# Side-chain substitutions in a nanobody against TFB5

The target is the general transcription and DNA repair factor IIH subunit TFB5, from Pezizomycotina.

Target sequence: MPRAVKEIHQSTGVLIECDPSIKAIILKIDKDSGHGYIVEDLDDETLVVKEPKLAELKLRLEKILERTQMLEKDEESDPENPG

Starting nanobody, numbered sequentially along the chain: QVQLVESGGGLVQAGDSLRLSCAASGRTSNLYSMAWFRQAPGKEREFVAAIRLRSGRTYYADSVRGRFTISKDNAKNTVNLRMNSLKSEDTAIYYCAAGLLSVSSPSLAEIGMNYWGQGTQVTVSS

The predicted pose of the binder on its target:
């Protein structure tokens, strides 16, 4: 296969580490965006993401975790019986 | 939601040692790393040191390597920064930060931080 010109001039990757549960959320964010964030999936706790997308990824991750925490707080703050 | 509270700042002489502490409270189970940053007057905030909470692996800016030690308390979500051989150039507001991920590049480490403390002043006089 002849080598075509790779015009992706800003595919600078940034190594990030996180717990596997957080990585799973990041993988879903990436999939839902049409693979707009991840350059390379290295191992259970490590990813290479596009540098220009890092701040956006962090914000989307925060939003998802905020919603999860809101659900858990509703259950915890529910005045249910002991137990 | 995580709250970070720094303590231990103060005025010291060049050559002295100082120990900063940062206590994390709230929903801390998703935290991956904690770190110290500092900002001197008229300068950008810069990375100082970080620790991965599960593994205990540590990372340091070149300007503090060998003089500063970051550590965590095994029983708590508390991180300490022991600062030895302090210099006037170490004068700054020191901020504790915590993140859901860590970024290996020191120049980008701040982007990985989700929660920040209020900062504690360290002043090193000659």
């Amino acid at each position: 296969m002849p080598r075509a010109v790779k015009e992706i001039h800003q595919s600078t990757g940034v190594l990030i580490e996180c717990d596997p549960s957080i990585k799973a959320i990041i993988l879903k964010i990436d999939k839902d965006s049409g693979h707009g964030y991840i350059v390379e999936d290295l191992d259970d706790e490590t990813l290479v993401v596009k540098e220009p997308k890092l701040a956006e990824l962090k914000l989307r991750l925060e939003k998802i975790l905020e919603r999860t925490q809101m659900l858990e707080k509703d259950e915890e703050s529910d005045p249910e019986n002991p137990g | 939601q995580v709250q970070l509270v720094e303590s231990g700042g103060g005025l010291v002489q060049a050559g002295d040692s100082l120990r900063l502490s940062c206590a994390a409270s709230g929903r801390t189970s998703n935290l991956y790393s904690m770190a110290w940053f500092r900002q001197a007057p008229g300068k950008e905030r810069e990375f100082v040191a970080a620790i991965r909470l599960r593994s205990g692996r540590t990372y340091y800016a070149d300007s503090v390597r060998g003089r500063f030690t970051i550590s965590k308390d095994n029983a708590k979500n508390t991180v300490n920064l022991r600062m030895n051989s302090l210099k006037s150039e170490d004068t700054a507001i020191y901020y504790c930060a915590a993140g859901l991920l860590s970024v290996s590049s020191p120049s980008l480490a701040e982007i990985g931080m989700n929660y920040w403390g209020q900062g504690t002043q360290v002043t090193v006089s000659s």

All structures and binding effects described here are computed predictions, not experimental measurements.

## 1. Lysine in place of Ser29

With lysine in place of the binder's Ser29, the interaction with the target is predicted to be preserved. This CDR1 position only grazes the target's Asp19 with either side chain, so the added positive charge finds no steady partner. The binder's Arg57 loses its salt bridge to the target's Glu17 at no evident cost. The starting design remains the parent, the best design so far, on which each variant is built.

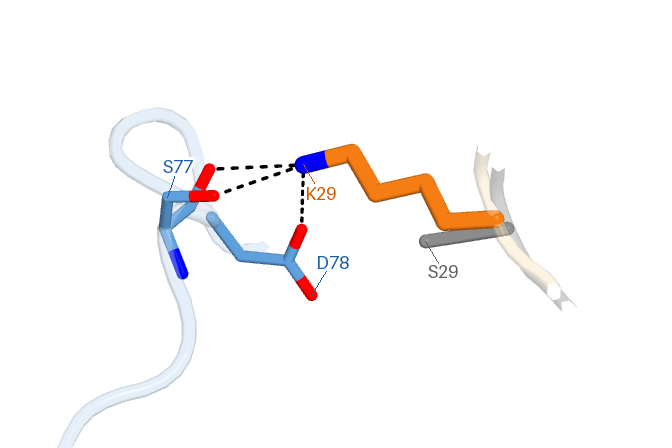
Lysine in place of Ser29 near the target's Ser77 and Asp78, with the old side chain gray, the new one orange and target residues blue. Throughout, dashed lines are the polar contacts of just the one model drawn; the text goes by what most predictions agree on, which may be fewer bonds.

## 2. Lysine in place of Leu101

Lysine in place of Leu101 gives what is expected to be a far poorer binder than the parent. This CDR3 leucine packs against Ile16 in a strand of the target, and the variant cannot be docked with confidence. A charged group is probably costly to bury against such a nonpolar surface. Leu101 stays.

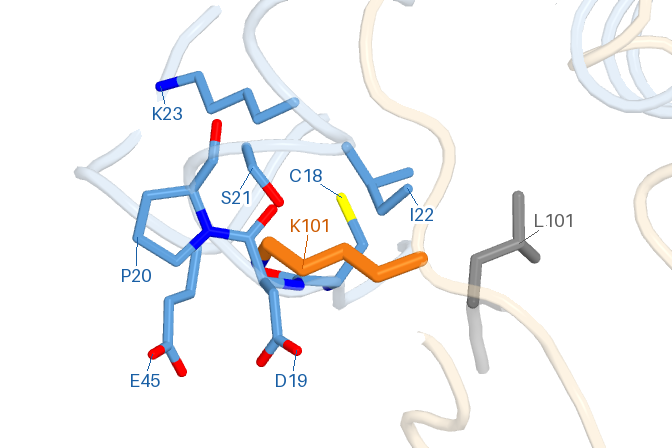
Lysine in place of Leu101, laid onto the parent's pose, near the target's Cys18, Asp19, Ile22 and Glu45.

## 3. Valine in place of Asn30, leucine in place of Tyr32

Against the parent, valine in place of Asn30 with leucine in place of Tyr32 loses heavily on predicted binding. In the parent's CDR1, Asn30 rests on the target's Ile22, while the Tyr32 ring lies across the target's Glu17, Cys18 and Asp19. No reliable binding arrangement emerges for the variant, and the loss cannot be assigned to either substitution. Both are discarded.

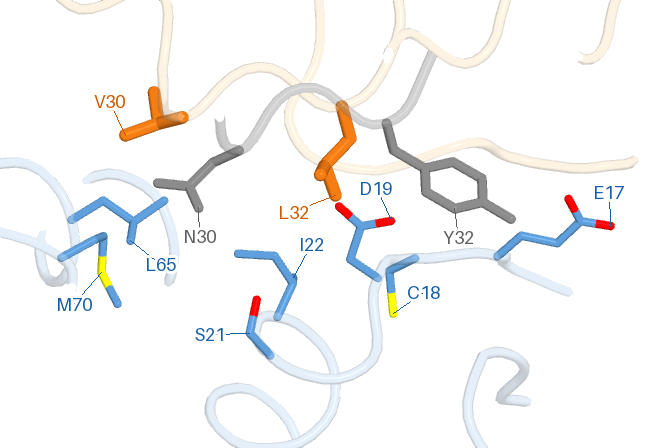
Valine in place of Asn30 and leucine in place of Tyr32, with the target's Glu17, Cys18, Asp19 and Ile22.

## 4. Asparagine in place of Leu101

The variant with asparagine in place of Leu101 shows a large loss of predicted affinity. As with lysine, its position on the target is uncertain. Asparagine is neutral and close to leucine in size, so charge and length alone cannot explain both results. The likelier reading is that the target's Ile16 needs a hydrophobic partner, and leucine is retained.

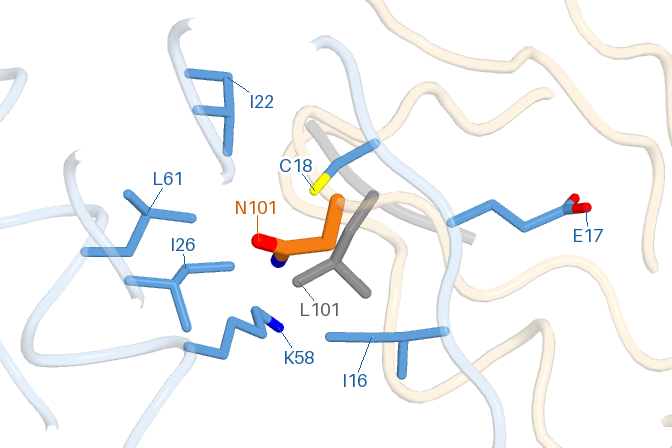
Asparagine in place of Leu101, laid onto the parent's pose, among the target's Ile16, Cys18, Ile22 and Leu61.

## 5. Glutamine in place of Tyr32, lysine in place of Asn114

With glutamine in place of Tyr32 and lysine in place of Asn114, the modelled interaction holds steady. Gln32 keeps only the target's Cys18 from the tyrosine's contacts. In CDR3, Asn114 packs and hydrogen-bonds with the target's Glu62, which Lys114 hardly reaches despite its complementary charge.

New packing may compensate: the binder's Arg52 settles against the target's Glu17, and its Leu101 against the target's Cys18 and Leu61. The parent is unchanged.

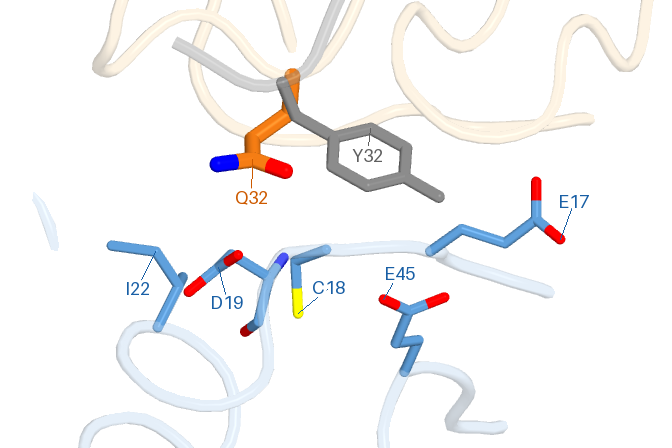
Glutamine in place of Tyr32, with the target's Glu17, Cys18 and Asp19.

## 6. Histidine in place of Ile111

Histidine in place of Ile111 yields a binder predicted to be on par with the parent. The CDR3 isoleucine packs on Leu54 and Ala55 of a target helix and makes a backbone hydrogen bond to the target's Lys58. Histidine keeps only that bond, and the binder's Val103 also leaves the target's Leu54. Fresh packing by the binder's Leu100 and Tyr115 on the target's Glu62 may offset these losses. Ile111 stays.

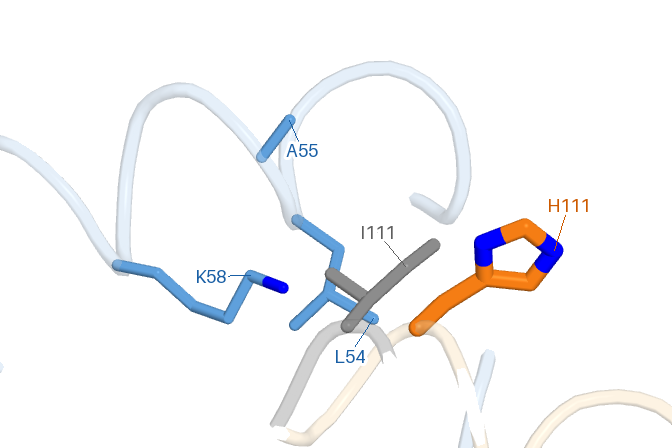
Histidine in place of Ile111, beside the target's Leu54, Ala55 and Lys58.

## 7. Tyrosine in place of Arg52, valine in place of Ile111

Compared with the parent, tyrosine in place of Arg52 with valine in place of Ile111 loses on computed binding. In CDR2, Tyr52 trades the arginine's salt bridge to the target's Glu17 for a neutral hydrogen bond and packing. Val111 retains all the isoleucine's partners. The missing charge pair is the more visible cause, although the smaller valine may contribute. Neither is kept.

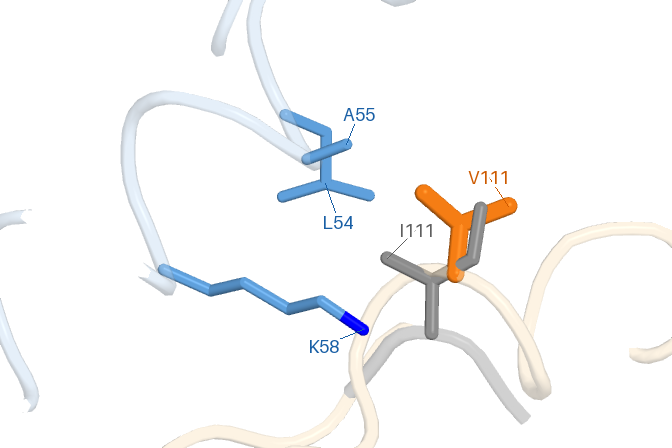
Valine in place of Ile111, beside the target's Leu54, Ala55 and Lys58.

## 8. Serine in place of Asn114

Serine in place of Asn114 brings a gain in predicted affinity. Like asparagine, serine packs against the target's Glu62 and hydrogen-bonds to it, a hydroxyl being a good donor to a carboxylate. The only other change is loss of the salt bridge between the binder's Arg57 and the target's Glu17, so the contacts do not explain the gain. This variant becomes the parent.

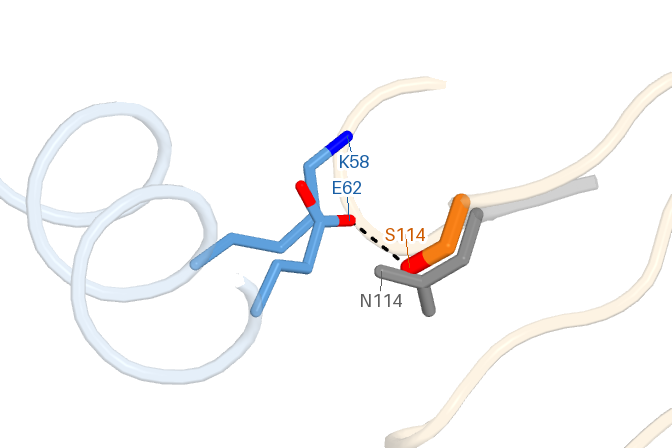
Serine in place of Asn114, with the target's Lys58 and Glu62.

## 9. Lysine in place of Arg27, arginine in place of Met113

With lysine in place of Arg27 and arginine in place of Met113, the predicted interaction is greatly weakened. In the parent, Arg27 of CDR1 packs on the target's Gln69 and forms a salt bridge with its Glu72, while Met113 of CDR3 makes a backbone hydrogen bond to the target's Lys58.

The variant has no dependable docked structure. Lysine may replace the broad guanidinium group poorly, or Arg113 may be repelled by the target's Lys58; this pairing cannot distinguish the two. Both are dropped.

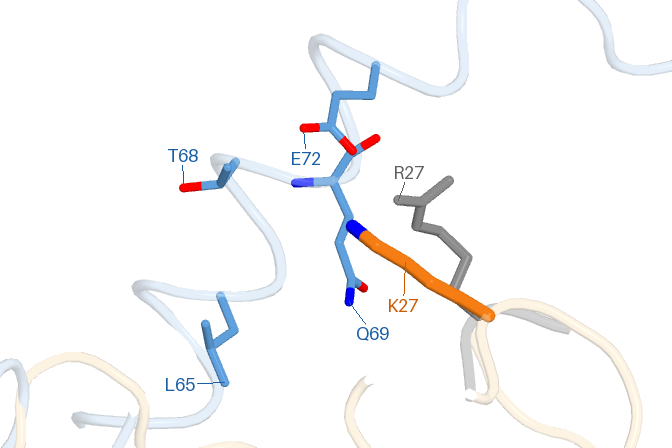
Lysine in place of Arg27, laid onto the parent's pose, near the target's Gln69 and Glu72.

## 10. Alanine in place of Gly112

Alanine in place of Gly112 is expected to bind about as well as the parent. Either residue at this CDR3 position merely brushes the target's Lys58, suggesting room for a methyl group but little for it to do. The binder's Val103 gains packing on the target's Val14 without evident benefit. Glycine is retained.

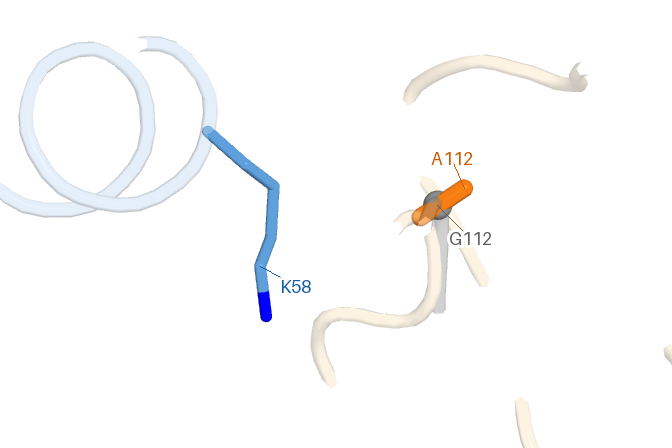
Alanine in place of Gly112, near the target's Lys58.

## 11. Phenylalanine in place of Leu108

Against the parent, phenylalanine in place of Leu108 falls behind in predicted binding. Both side chains pack from CDR3 against the target's Val14 and Glu51, so the larger ring adds no partner. Meanwhile the binder's Arg27 loses its salt bridge to the target's Glu72. Leucine's shape may seat the binder better, though the local contacts do not show how. Leu108 stays.

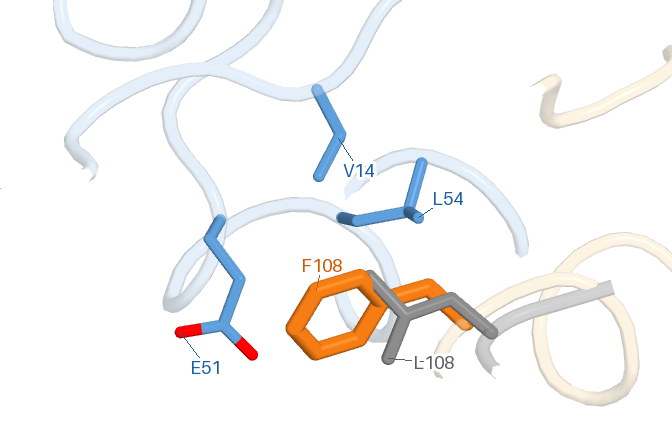
Phenylalanine in place of Leu108, with the target's Val14, Glu51 and Leu54.

## 12. Tryptophan in place of Ile111

The variant with tryptophan in place of Ile111 suffers a large loss of computed affinity. Tryptophan gives up the target's Ala55 but packs on its Leu54, Leu57 and Lys58, keeps the backbone hydrogen bond, and adds a bond to the backbone of the target's Leu54.

Elsewhere in CDR3, however, Leu100 leaves the target's Leu61, Val103 leaves the target's Leu54, and Ser114 loses its hydrogen bond to the target's Glu62. The indole probably makes room for itself by displacing the loop, a disturbance that the smaller histidine appears able to offset. Isoleucine is kept.

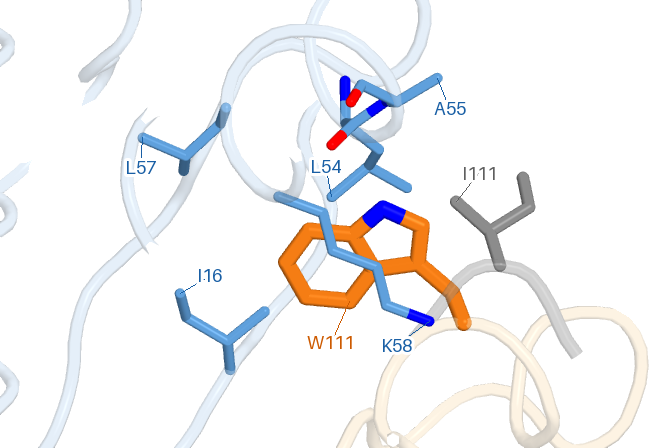
Tryptophan in place of Ile111, among the target's Leu54, Ala55, Leu57 and Lys58.

## 13. Valine in place of Tyr32

With valine in place of Tyr32, the modelled interaction is maintained. Valine still packs on the target's Cys18 and Asp19 but no longer on Glu17. The binder's Asn30 gains a hydrogen bond to the target's Ser21, and its Leu101 gains packing on the target's Lys58 and Leu61. As the glutamine variant also suggests, a ring seems dispensable here. The parent stands.

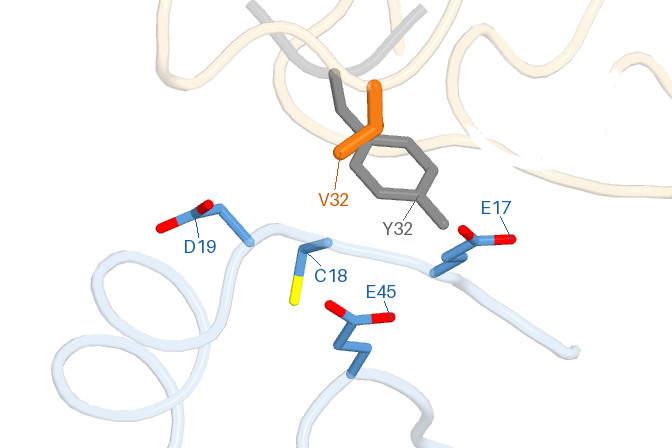
Valine in place of Tyr32, with the target's Glu17, Cys18 and Asp19.

## 14. Isoleucine in place of Leu108, phenylalanine in place of Ile111

Isoleucine in place of Leu108 with phenylalanine in place of Ile111 makes a poorer predicted binder than the parent. Ile108 keeps the target's Val14 but loses Glu51, and Phe111 keeps its backbone bond while losing the target's Leu54 and Ala55. The binder's Val103 also parts from the target's Leu54. Thinner packing along this helix plausibly explains the result, although neither substitution is isolated. Both are set aside.

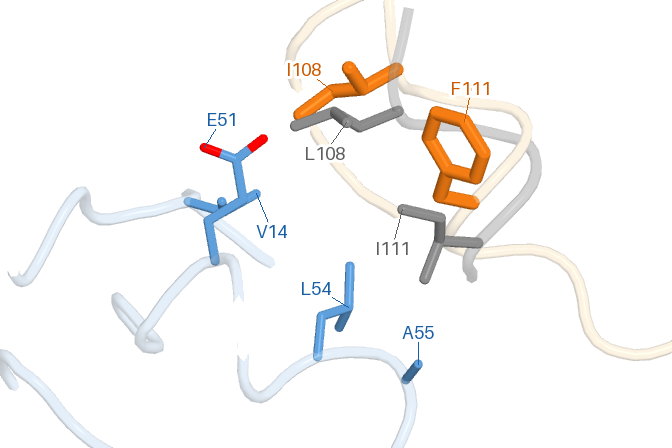
Isoleucine in place of Leu108 and phenylalanine in place of Ile111, with the target's Val14, Glu51, Leu54 and Ala55.

## 15. Phenylalanine in place of Tyr32, leucine in place of Ser104

Against the parent, phenylalanine in place of Tyr32 with leucine in place of Ser104 wins on predicted binding. Phe32 covers the target's Glu17, Cys18 and Asp19 just as tyrosine does. In CDR3, Leu104 retains the serine's packing and backbone-to-backbone hydrogen bond with the target's Leu15, and also reaches the target's Glu17.

Covering more of this strand with a nonpolar side chain may help, but the credit belongs to the pair. Both substitutions enter the new parent.

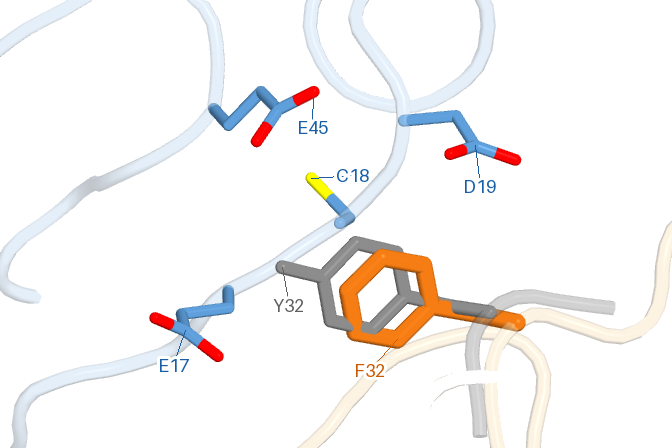
Phenylalanine in place of Tyr32, with the target's Glu17, Cys18 and Asp19.

## 16. Serine in place of Asn30, arginine in place of Ser114

Serine in place of Asn30 with arginine in place of Ser114 leaves predicted affinity level. Asn30 only skims the target's Gln69 in this parent, and Ser30 has no lasting contact. Arg114 replaces the serine's hydrogen bond to the target's Glu62 with a salt bridge and packing. However, the binder's Leu100 comes away from the target's Leu61, Glu62 and Leu65, perhaps cancelling the benefit. Neither substitution is adopted.

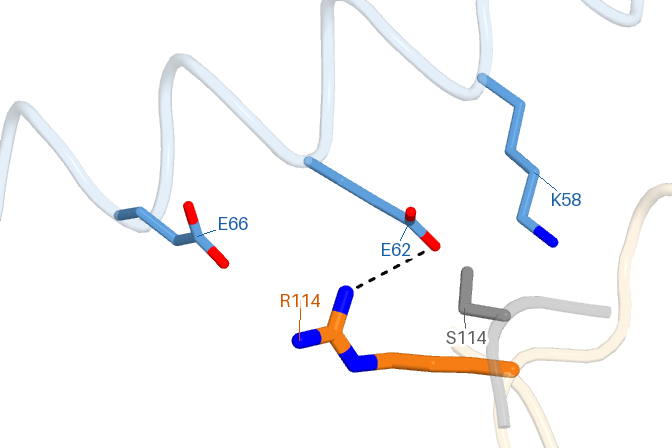
Arginine in place of Ser114, with the target's Lys58, Glu62 and Glu66.

## 17. Asparagine in place of Arg52, glutamate in place of Gly112

With asparagine in place of Arg52 and glutamate in place of Gly112, the computed interaction is much weaker. Arg52 in this parent forms salt bridges to the target's Glu17 and Glu45, whereas Asn52 offers only a hydrogen bond to Glu17. The binder's Tyr59 loses its own bond to that glutamate.

Unlike glycine, Glu112 packs on the target's Leu54, while the binder's Val103 loses that contact. Lost charge pairing would fit the earlier Tyr52 variant, but a carboxylate against leucine may also be costly. Both are discarded.

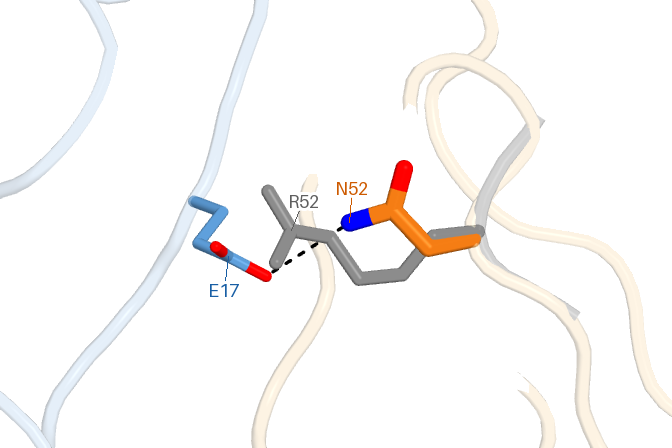
Asparagine in place of Arg52 beside the target's Glu17, with the parent laid onto the variant's pose.

## 18. Leucine in place of Ser102

Leucine in place of Ser102 is predicted to give a better binder than the parent. Both residues join CDR3 to the target's Glu17 through a backbone-to-backbone hydrogen bond, and no new contact accounts for the gain. Leucine might favor the extended conformation needed for pairing with a strand, but this is conjecture. The variant becomes the parent.

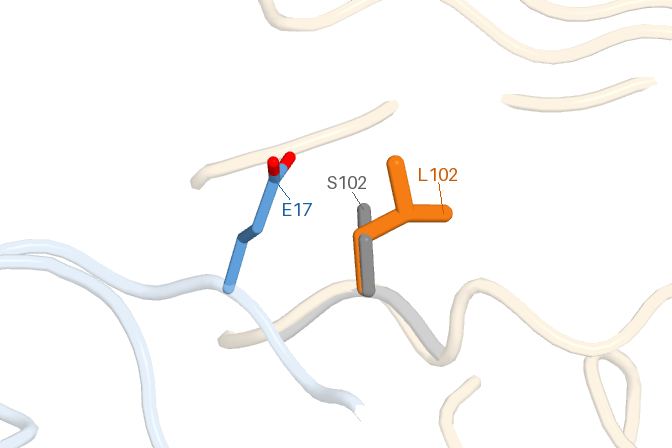
Leucine in place of Ser102, beside the target's Glu17.

## 19. Arginine in place of Ser114

Against the parent, arginine in place of Ser114 ties on predicted binding. Where serine packs and hydrogen-bonds with the target's Glu62, arginine forms a salt bridge, and also reaches the target's Leu71 and the backbone of its Glu72. The binder's Leu100 again loses the target's Leu61, Glu62 and Leu65, now with arginine as the only substitution. The long side chain appears to exchange one set of contacts for another, and serine stays.

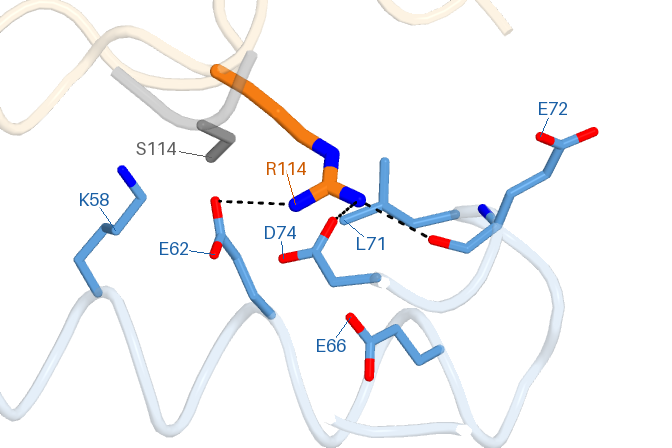
Arginine in place of Ser114, with the target's Glu62, Leu71 and Glu72.

## The resulting design and what TFB5 asks of a binder

The best design is variant 18, which carries Phe32, Leu102, Leu104 and Ser114. It has a confidently modelled interface and is predicted to bind far better than the starting nanobody.

Final sequence: QVQLVESGGGLVQAGDSLRLSCAASGRTSNLFSMAWFRQAPGKEREFVAAIRLRSGRTYYADSVRGRFTISKDNAKNTVNLRMNSLKSEDTAIYYCAAGLLLVLSPSLAEIGMSYWGQGTQVTVSS

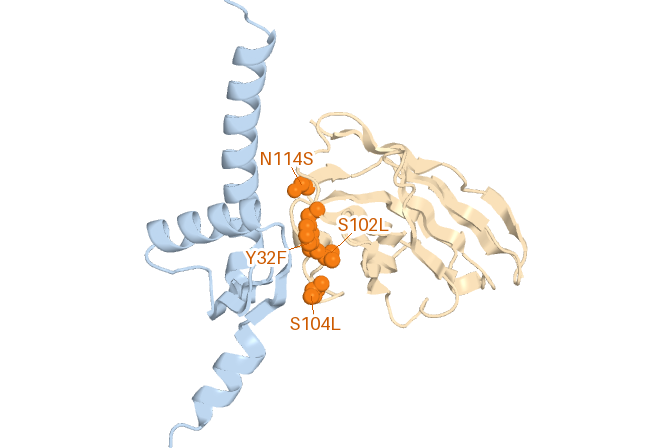
The whole final complex, with the target pale blue, the binder pale orange and side chains that differ from the start as orange spheres.

The predictions favor a CDR3 that pairs its backbone with the target's strand at Leu15 and Glu17, with leucines at binder positions 102 and 104. Around this pairing they favor medium-sized aliphatic side chains: Leu100 against the target's Leu61 and Leu65, Val103 against its Ile16 and Leu54, Leu108 against its Val14 and Glu51, and Ile111 against its Leu54 and Ala55. The binder's Leu101 appears important too, although it has no steady target contact in the final model.

The target's acidic residues are met by binder arginines: Arg52 for Glu17 and Glu45, Arg54 for Asp19, and Arg27 for Glu72. Support for keeping Arg27 and Arg52 comes only from paired substitutions, and Arg54 is untested. A small serine at binder position 114 serves the target's Glu62, with no predicted advantage from arginine. Position 32 accepts several side chains, with phenylalanine in the best design.

The predictions argue against polar or charged residues at binder position 101, phenylalanine at 108 and tryptophan at 111, and more tentatively against removing the positive charge at 52. They give little reward for extra contacts that come at the expense of existing CDR3 packing.